The starting design is a 92-residue helical minibinder, modelled against a plasmid stabilization protein from Flavobacterium, or possibly one domain of it.

Target sequence: MSYHLKIDEDAFKDIQDTFEWYELQLKGLGLRYKTQTKKQINDLKKDPYLFSIKYNSIRCRKIEKFPFLIHYEINEETKTVTVFAIFHTSRNPEIWKRNNK

Starting binder sequence: SNEEIKRHGDILMKLGEKEVAEYVKKLYENGMGADDLMLLLVEAMERNDEVAVYVLRAVFEQYSGKEREDFIKKMYPLLEEPFLKILEKAMQ

Predicted complex (target, then binder):
């Protein structure tokens, strides 16, 4: 069974900002980051419970080989996975409160 | 180009450590610069950590101590723990 996927506008901006930063540092690395990120977001449609809750109802999946976490929530009533943010792994949990509205 | 790096990755996945060392040495000798060698390392890391260790060792065999230091200083902030894992194994 597959879940519906929603990506919040803020999460799209997070992806784009990180992509641009990587391209400034090492041309081509941003594309690899973006490709991996999109793949691992899409994979949540199949196995969203694979990753544990980290705060409130928000789950985090670490992006393979990049120091970023996908922050998402599952709505079981609507069968929807909503991605709220892509934050660096070192980011203070208090800053994650954008997702706690 | 990303396509060329991916083709190198396809070849590297079929090679043992000595063959990786020779392949990377030839890439370096034919003018592959530090940025492309960094992308080659990322390509290997995406596919097989053991091969990534071989690639990093092969790159460092071509480099002076200063060049190795510069490579690490650029790579570490970009990838952090995943790179450090490969680096630690390459230094064993």
């Amino acid at each position: 069974m597959s879940y519906h996927l929603k990506i919040d506008e803020d999460a799209f901006k997070d992806i784009q900002d990180t992509f641009e930063w990587y391209e400034l540092q090492l041309k081509g690395l941003g594309l690899r980051y973006k490709t991996q990120t999109k793949k691992q977001i899409n994979d949540l449609k199949k196995d969203p419970y694979l990753f544990s809750i980290k705060y409130n109802s928000i789950r985090c999946r670490k992006i393979e080989k990049f120091p970023f976490l996908i922050h998402y929530e599952i709505n079981e009533e609507t069968k929807t996975v909503t991605v709220f943010a892509i934050f660096h792994t070192s980011r203070n949990p208090e800053i994650w409160k954008r997702n706690n509205k | 180009s990303n396509e060329e790096i991916k083709r190198h990755g396809d070849i590297l996945m079929k090679l043992g450590e000595k063959e990786v060392a020779e392949y990377v040495k030839k890439l370096y000798e034919n003018g592959m610069g530090a940025d492309d060698l960094m992308l080659l390392l990322v390509e290997a890391m995406e596919r097989n950590d053991e091969v990534a260790v071989y690639v990093l060792r092969a790159v460092f065999e071509q480099y002076s101590g200063k060049e190795r230091e510069d490579f690490i200083k650029k790579m570490y902030p970009l990838l952090e723990e995943p790179f450090l894992k490969i680096l630690e194994k390459a230094m064993q």

The binder meets the target mainly through helices 3 and 5. On helix 3, Asp35, Met38, Leu39 and Val42 cover the patch formed by target Leu26 and Leu29, while Glu43 and Glu46 form salt bridges with target Arg32. On helix 5, Leu78 nestles among target Trp21, Tyr22, Gln25, Leu26 and Leu29, Leu79 rests against target Phe66, and Lys74 hydrogen bonds to the backbone of target Gln25. Binder Glu80 reaches target Pro67 and His88, and binder Met45, Asp49 and Pro82 gather around target Lys65.

All structures and effects on binding described here are computed, not measured. Each round edits the template, meaning the best binder so far.

Round 1 changes asparagine 2 to aspartate and tyrosine 23 to phenylalanine, and the pair is predicted to be advantageous. On helix 1, Asn2 only grazes target Gly28, Leu31 and Arg32, whereas the negatively charged Asp2 forms a salt bridge with that arginine. Position 23, on helix 2, has no lasting target contact with either side chain. The bridge is the likelier cause, although the edits are not tested separately. Both enter the template.

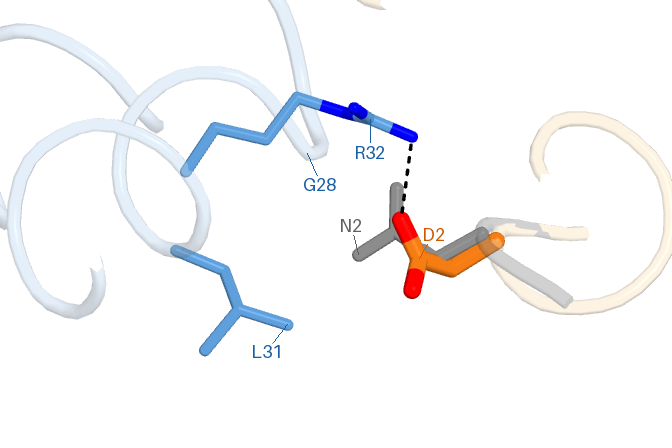
Asparagine 2 to aspartate, with the old side chain in gray, the new one in orange, and target Gly28, Leu31 and Arg32 in blue. In every panel, a dashed line is a polar contact in that particular model; the text goes by what most predictions agree on, which may be fewer bonds.

In round 2, leucine 78 to phenylalanine is expected to reduce affinity. The ring keeps the same target neighbors, and the backbone hydrogen bond to target Tyr22 survives, but binder Lys74 no longer rests against target Leu26. This suggests that leucine already fills the site and that a larger, flatter side chain disturbs the packing nearby. Leu78 stays.

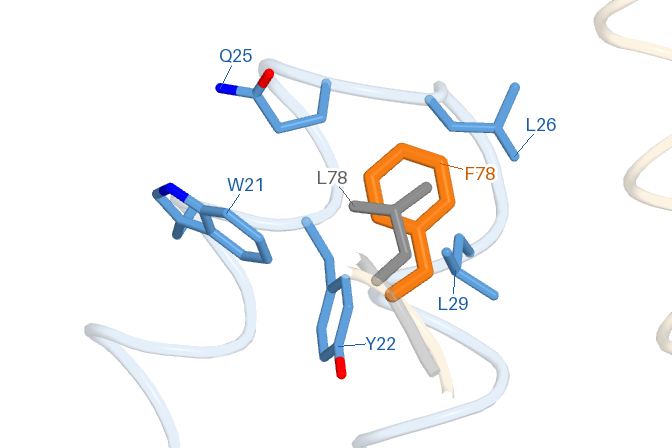
Leucine 78 to phenylalanine, among target Trp21, Tyr22, Gln25, Leu26 and Leu29.

Round 3 combines leucine 79 to alanine with glutamate 80 to arginine, and predicted affinity decreases sharply. The variant cannot be placed reliably on the target, so any explanation rests on the template's contacts. Alanine is probably too short to cover target Phe66, and arginine reverses the charge of a loop residue that hydrogen bonds to target His88. Either edit could be responsible, and neither is kept.

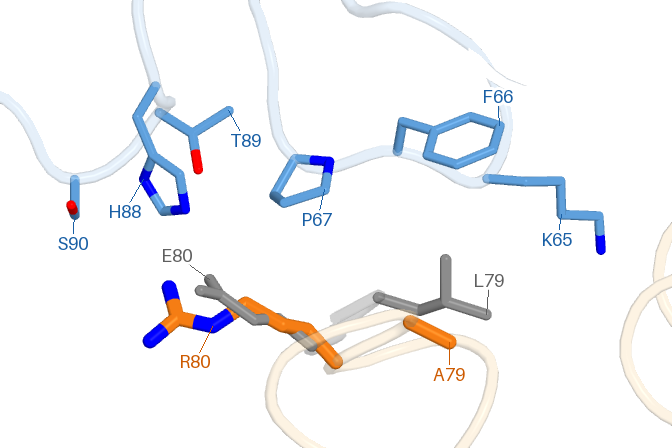
Leucine 79 to alanine and glutamate 80 to arginine, near target Phe66, Pro67 and His88.

Leucine 39 to histidine, in round 4, is predicted to be severely damaging. Leu39 lies across target Leu26, Gly28 and Leu29, and with histidine there the model finds no dependable binding arrangement. A polar ring is plausibly a poor partner for this nonpolar surface. Because the edit is made alone, it identifies position 39 as sensitive, and the template retains leucine.

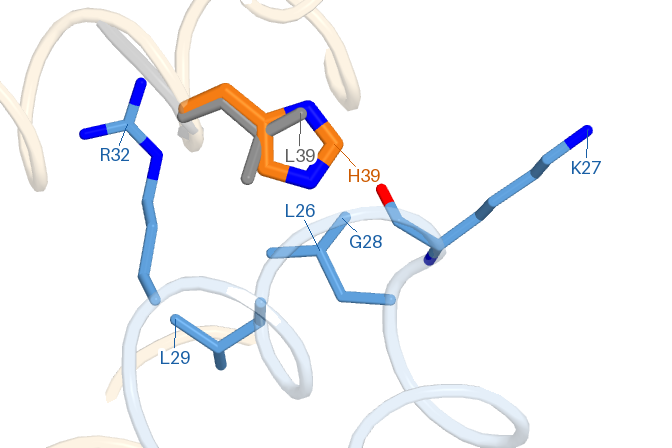
Leucine 39 to histidine, overlaid on the template's pose beside target Leu26, Gly28 and Leu29.

Round 5 changes aspartate 35 to valine and glutamate 43 to isoleucine, which is predicted to destabilize the complex greatly. No well-defined pose emerges. Isoleucine cannot reproduce the salt bridge from Glu43 to target Arg32, and valine alters a contact with target Leu26. Both new residues also branch close to the backbone, which may weaken helix 3. These effects cannot be separated, and the pair is dropped.

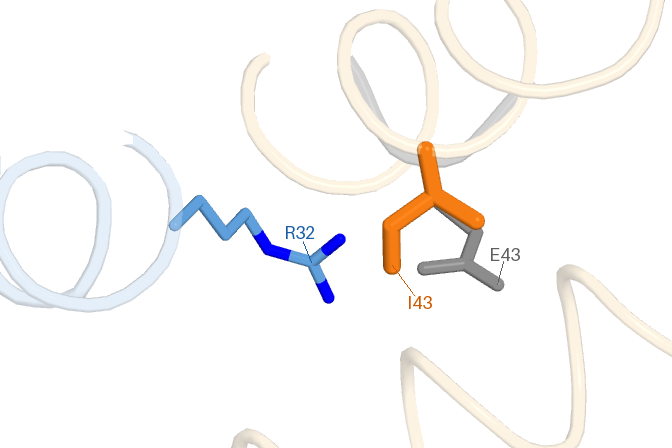
Glutamate 43 to isoleucine, overlaid on the template's pose beside target Arg32.

With leucine 39 to tryptophan and leucine 79 to methionine in round 6, predicted affinity decreases. Trp39 spreads over target Leu26 through Leu29, reaches target Arg32 and hydrogen bonds to the backbone of target Lys27. Binder Glu46 also gains packing against that arginine. However, Met79 only brushes target Phe66 and its surroundings, binder Val42 loses target Leu29, and binder Lys74 loses target Leu26. The wider reach of tryptophan apparently fails to repay the lost packing, and the template is unchanged.

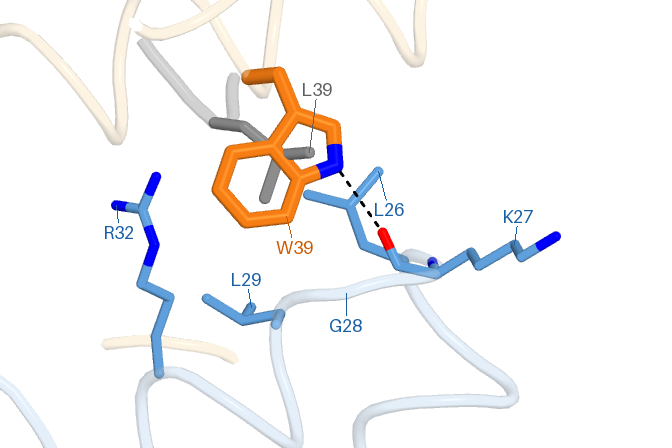
Leucine 39 to tryptophan, with target Leu26, Lys27, Gly28, Leu29 and Arg32.

Round 7 pairs isoleucine 5 to valine with leucine 79 to lysine and is expected to reduce affinity substantially. The variant's position on the target is uncertain. Ile5, on helix 1, has only a glancing contact with target Arg32, so the more likely culprit is the charged lysine replacing a nonpolar partner of target Phe66. Neither edit is carried forward.

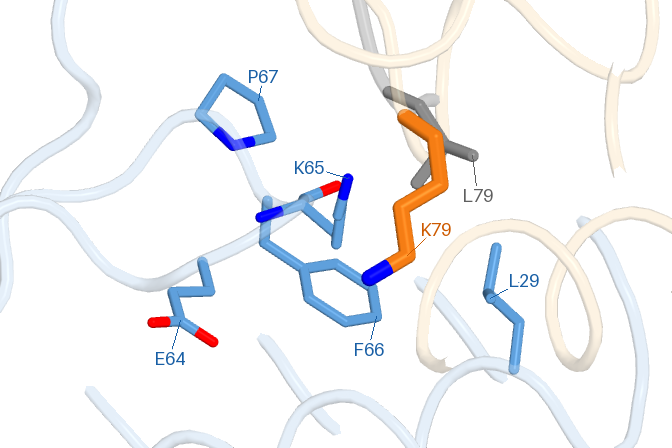
Leucine 79 to lysine, overlaid on the template's pose near target Leu29, Lys65, Phe66 and Pro67.

In round 8, leucine 79 to tyrosine and glutamate 80 to methionine are together predicted to be highly damaging. The model yields no trustworthy pose. Tyrosine may be too bulky for the space beside target Phe66, and methionine lacks the carboxylate with which Glu80 can hydrogen bond to target His88. The share of each edit is unknown, and both are discarded.

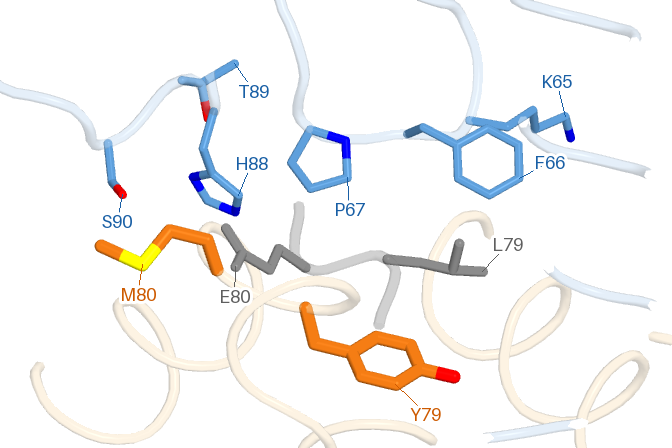
Leucine 79 to tyrosine and glutamate 80 to methionine, near target Phe66, Pro67 and His88.

Round 9 changes aspartate 35 to leucine and aspartate 49 to threonine, and predicted affinity decreases steeply. The binder has no settled placement. Asp49, on helix 4, pairs with target Lys65, a salt bridge that neutral threonine cannot make. Leucine might seem a natural neighbor for target Leu26, but any benefit is outweighed, and it may itself do harm. The template keeps both aspartates.

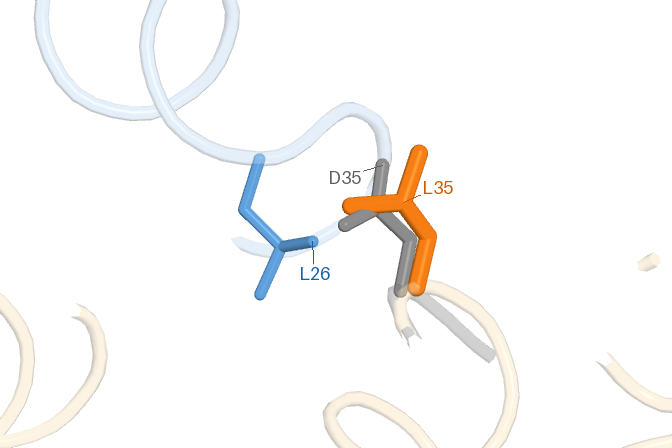
Aspartate 35 to leucine, overlaid on the template's pose beside target Leu26.

Aspartate 2 to glutamate and aspartate 35 to glutamate, in round 10, are predicted to be tolerated, with little net change. Glu2 maintains the salt bridge with target Arg32 and Glu35 still lies against target Leu26, although binder Lys74 loses its packing on that leucine. Both sites seem to accept a longer side chain of the same charge. With no clear gain, the template stands.

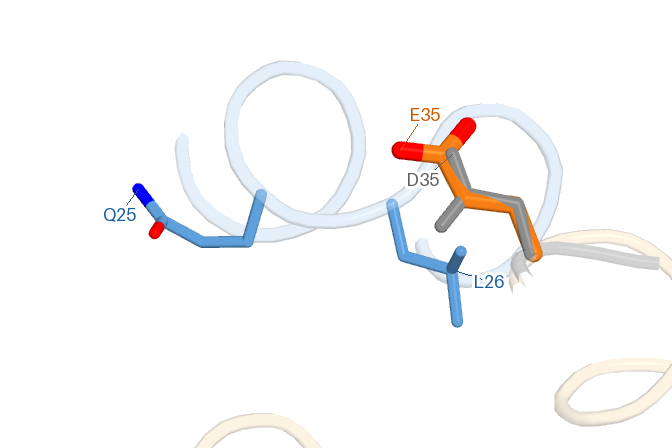
Aspartate 35 to glutamate, with target Gln25 and Leu26.

Round 11 introduces glutamate 4 to isoleucine and proline 77 to lysine, a combination expected to enhance affinity. Pro77, on helix 5, scarcely reaches target Trp21, whereas Lys77 lies against it and hydrogen bonds to target Gln25. Lysine suits such a site because its hydrocarbon stem can cover an aromatic ring while its amine finds a polar partner. These gains appear to outweigh lost packing between binder Leu39 and target Gly28 and between binder Lys74 and target Leu26. Position 4, on helix 1, makes no persistent contact, though an indirect contribution is possible. Both edits join the template.

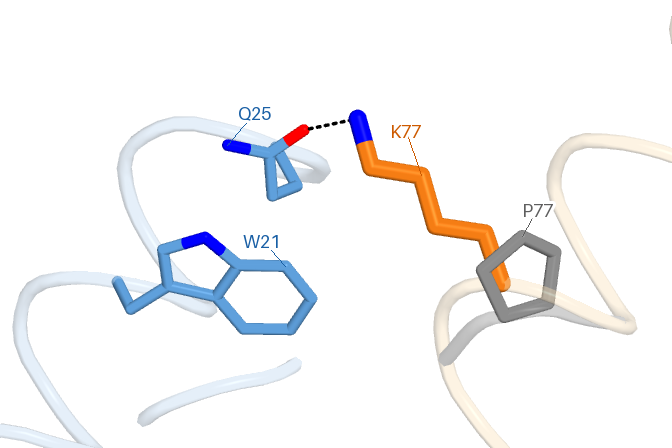
Proline 77 to lysine, with target Trp21 and Gln25.

In round 12, proline 82 to aspartate is predicted to stabilize the complex. This helix 6 position keeps its packing against target Lys65 and adds a salt bridge with target Lys62. The gain belongs to this single edit, and it probably comes from placing a negative charge beside positively charged side chains. Asp82 is adopted.

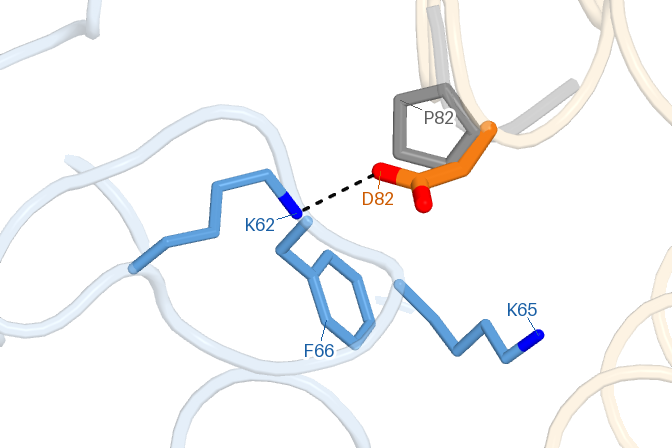
Proline 82 to aspartate, with target Lys62, Lys65 and Phe66.

Round 13, methionine 38 to valine, is predicted to be damaging. Val38 still touches target Leu26, but binder Leu78 loses its contact with that leucine, and binder Lys74 loses its hydrogen bond to the backbone of target Gln25. The long, flexible methionine on helix 3 may therefore help seat helix 5 in a way that valine cannot. Met38 remains.

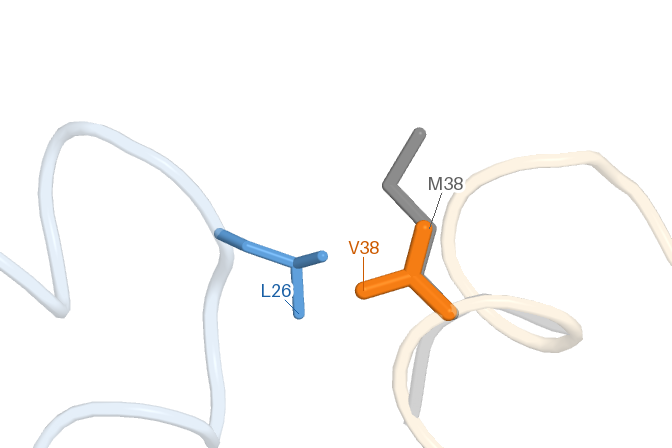
Methionine 38 to valine, beside target Leu26.

Round 14 makes the edits isoleucine 5 to methionine and aspartate 35 to glutamate, leaving predicted affinity about the same. Met5 skims target Arg32 much as isoleucine does, and Glu35 preserves the contact with target Leu26. As in round 10, either acidic residue appears to serve at position 35. The template is not updated.

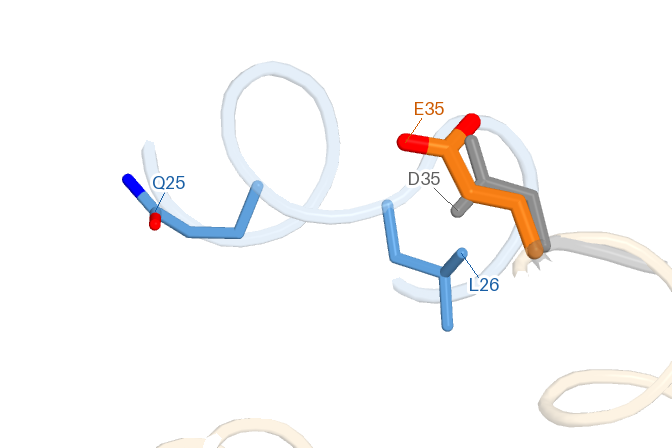
Aspartate 35 to glutamate, next to target Gln25 and Leu26.

In round 15, aspartate 2 to glutamine and aspartate 82 to glutamine are predicted to destabilize the complex markedly. Neither glutamine holds a steady contact, so the salt bridges from these positions to target Arg32 and Lys62 disappear, along with the packing of position 82 on target Lys65. Glutamine is polar but neutral, which suggests that charge matters at one or both sites. Both aspartates are retained.

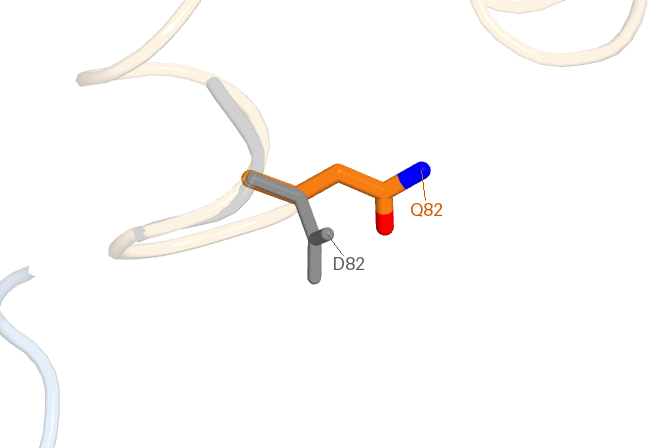
Aspartate 82 to glutamine, with the template overlaid on the variant's pose and no target residue near enough to draw.

Arginine 68 to leucine and leucine 84 to lysine, in round 16, are predicted to be tolerated, with no clear gain or loss. These positions, on helices 5 and 6, do not engage the target consistently before or after the edits, which probably explains why such large chemical changes matter so little. Neither is adopted.

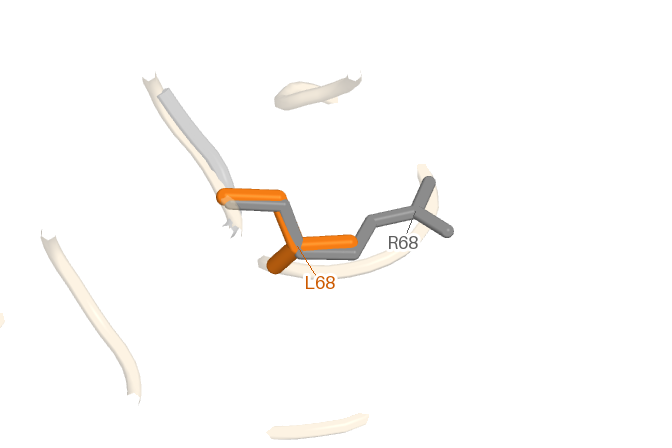
Arginine 68 to leucine, with no target residue close enough to be shown.

Round 17 changes leucine 39 to valine and lysine 77 to tyrosine, and is expected to reduce affinity greatly. The variant lacks a reliable pose. Valine may be too short to span target Leu26, Gly28 and Leu29, while a rigid tyrosine may not reproduce the contacts of lysine with target Trp21 and Gln25. The loss cannot be assigned to either edit alone, and both are rejected.

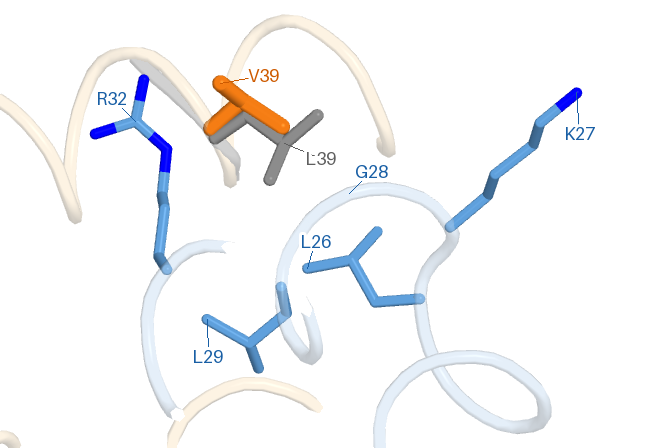
Leucine 39 to valine, overlaid on the template's pose beside target Leu26, Gly28 and Leu29.

The best design overall is the template established in round 12, which differs from the start by Asp2, Ile4, Phe23, Lys77 and Asp82. Its predicted affinity is far higher than that of the starting design, and its interface is modelled with confidence.

Final binder sequence: SDEIIKRHGDILMKLGEKEVAEFVKKLYENGMGADDLMLLLVEAMERNDEVAVYVLRAVFEQYSGKEREDFIKKMYKLLEEDFLKILEKAMQ

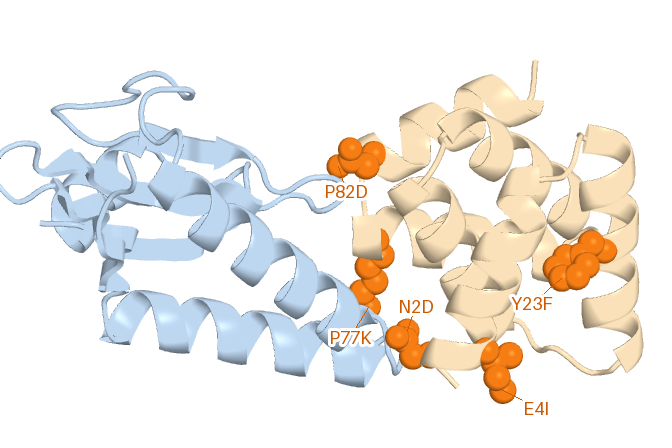
The whole final complex, with the target in pale blue, the binder in pale orange and the side chains that differ from the start as orange spheres.

For this target, the predictions favor a closely fitted nonpolar center. Binder Met38, Leu39, Val42 and Leu78 cover the surface around target Leu26 and Leu29, and binder Leu79 meets target Phe66. Single edits support methionine at position 38 and leucine at 39 and 78. Every replacement of Leu79 also fares worse, though always alongside another edit.

Around that center, the predictions favor acidic side chains facing the target's positive charges: binder Asp2, Glu43 and Glu46 at target Arg32, binder Asp49 at target Lys65, and binder Asp82 at target Lys62. Of these, only Asp82 is tested alone. Paired edits further point to binder Lys77 against target Trp21 and Gln25, binder Glu80 beside target His88, and either aspartate or glutamate at binder positions 2 and 35. The changes to avoid, on this computed evidence, are placing rings, charges or shorter side chains in the nonpolar center, and neutralizing or reversing the acidic residues around it.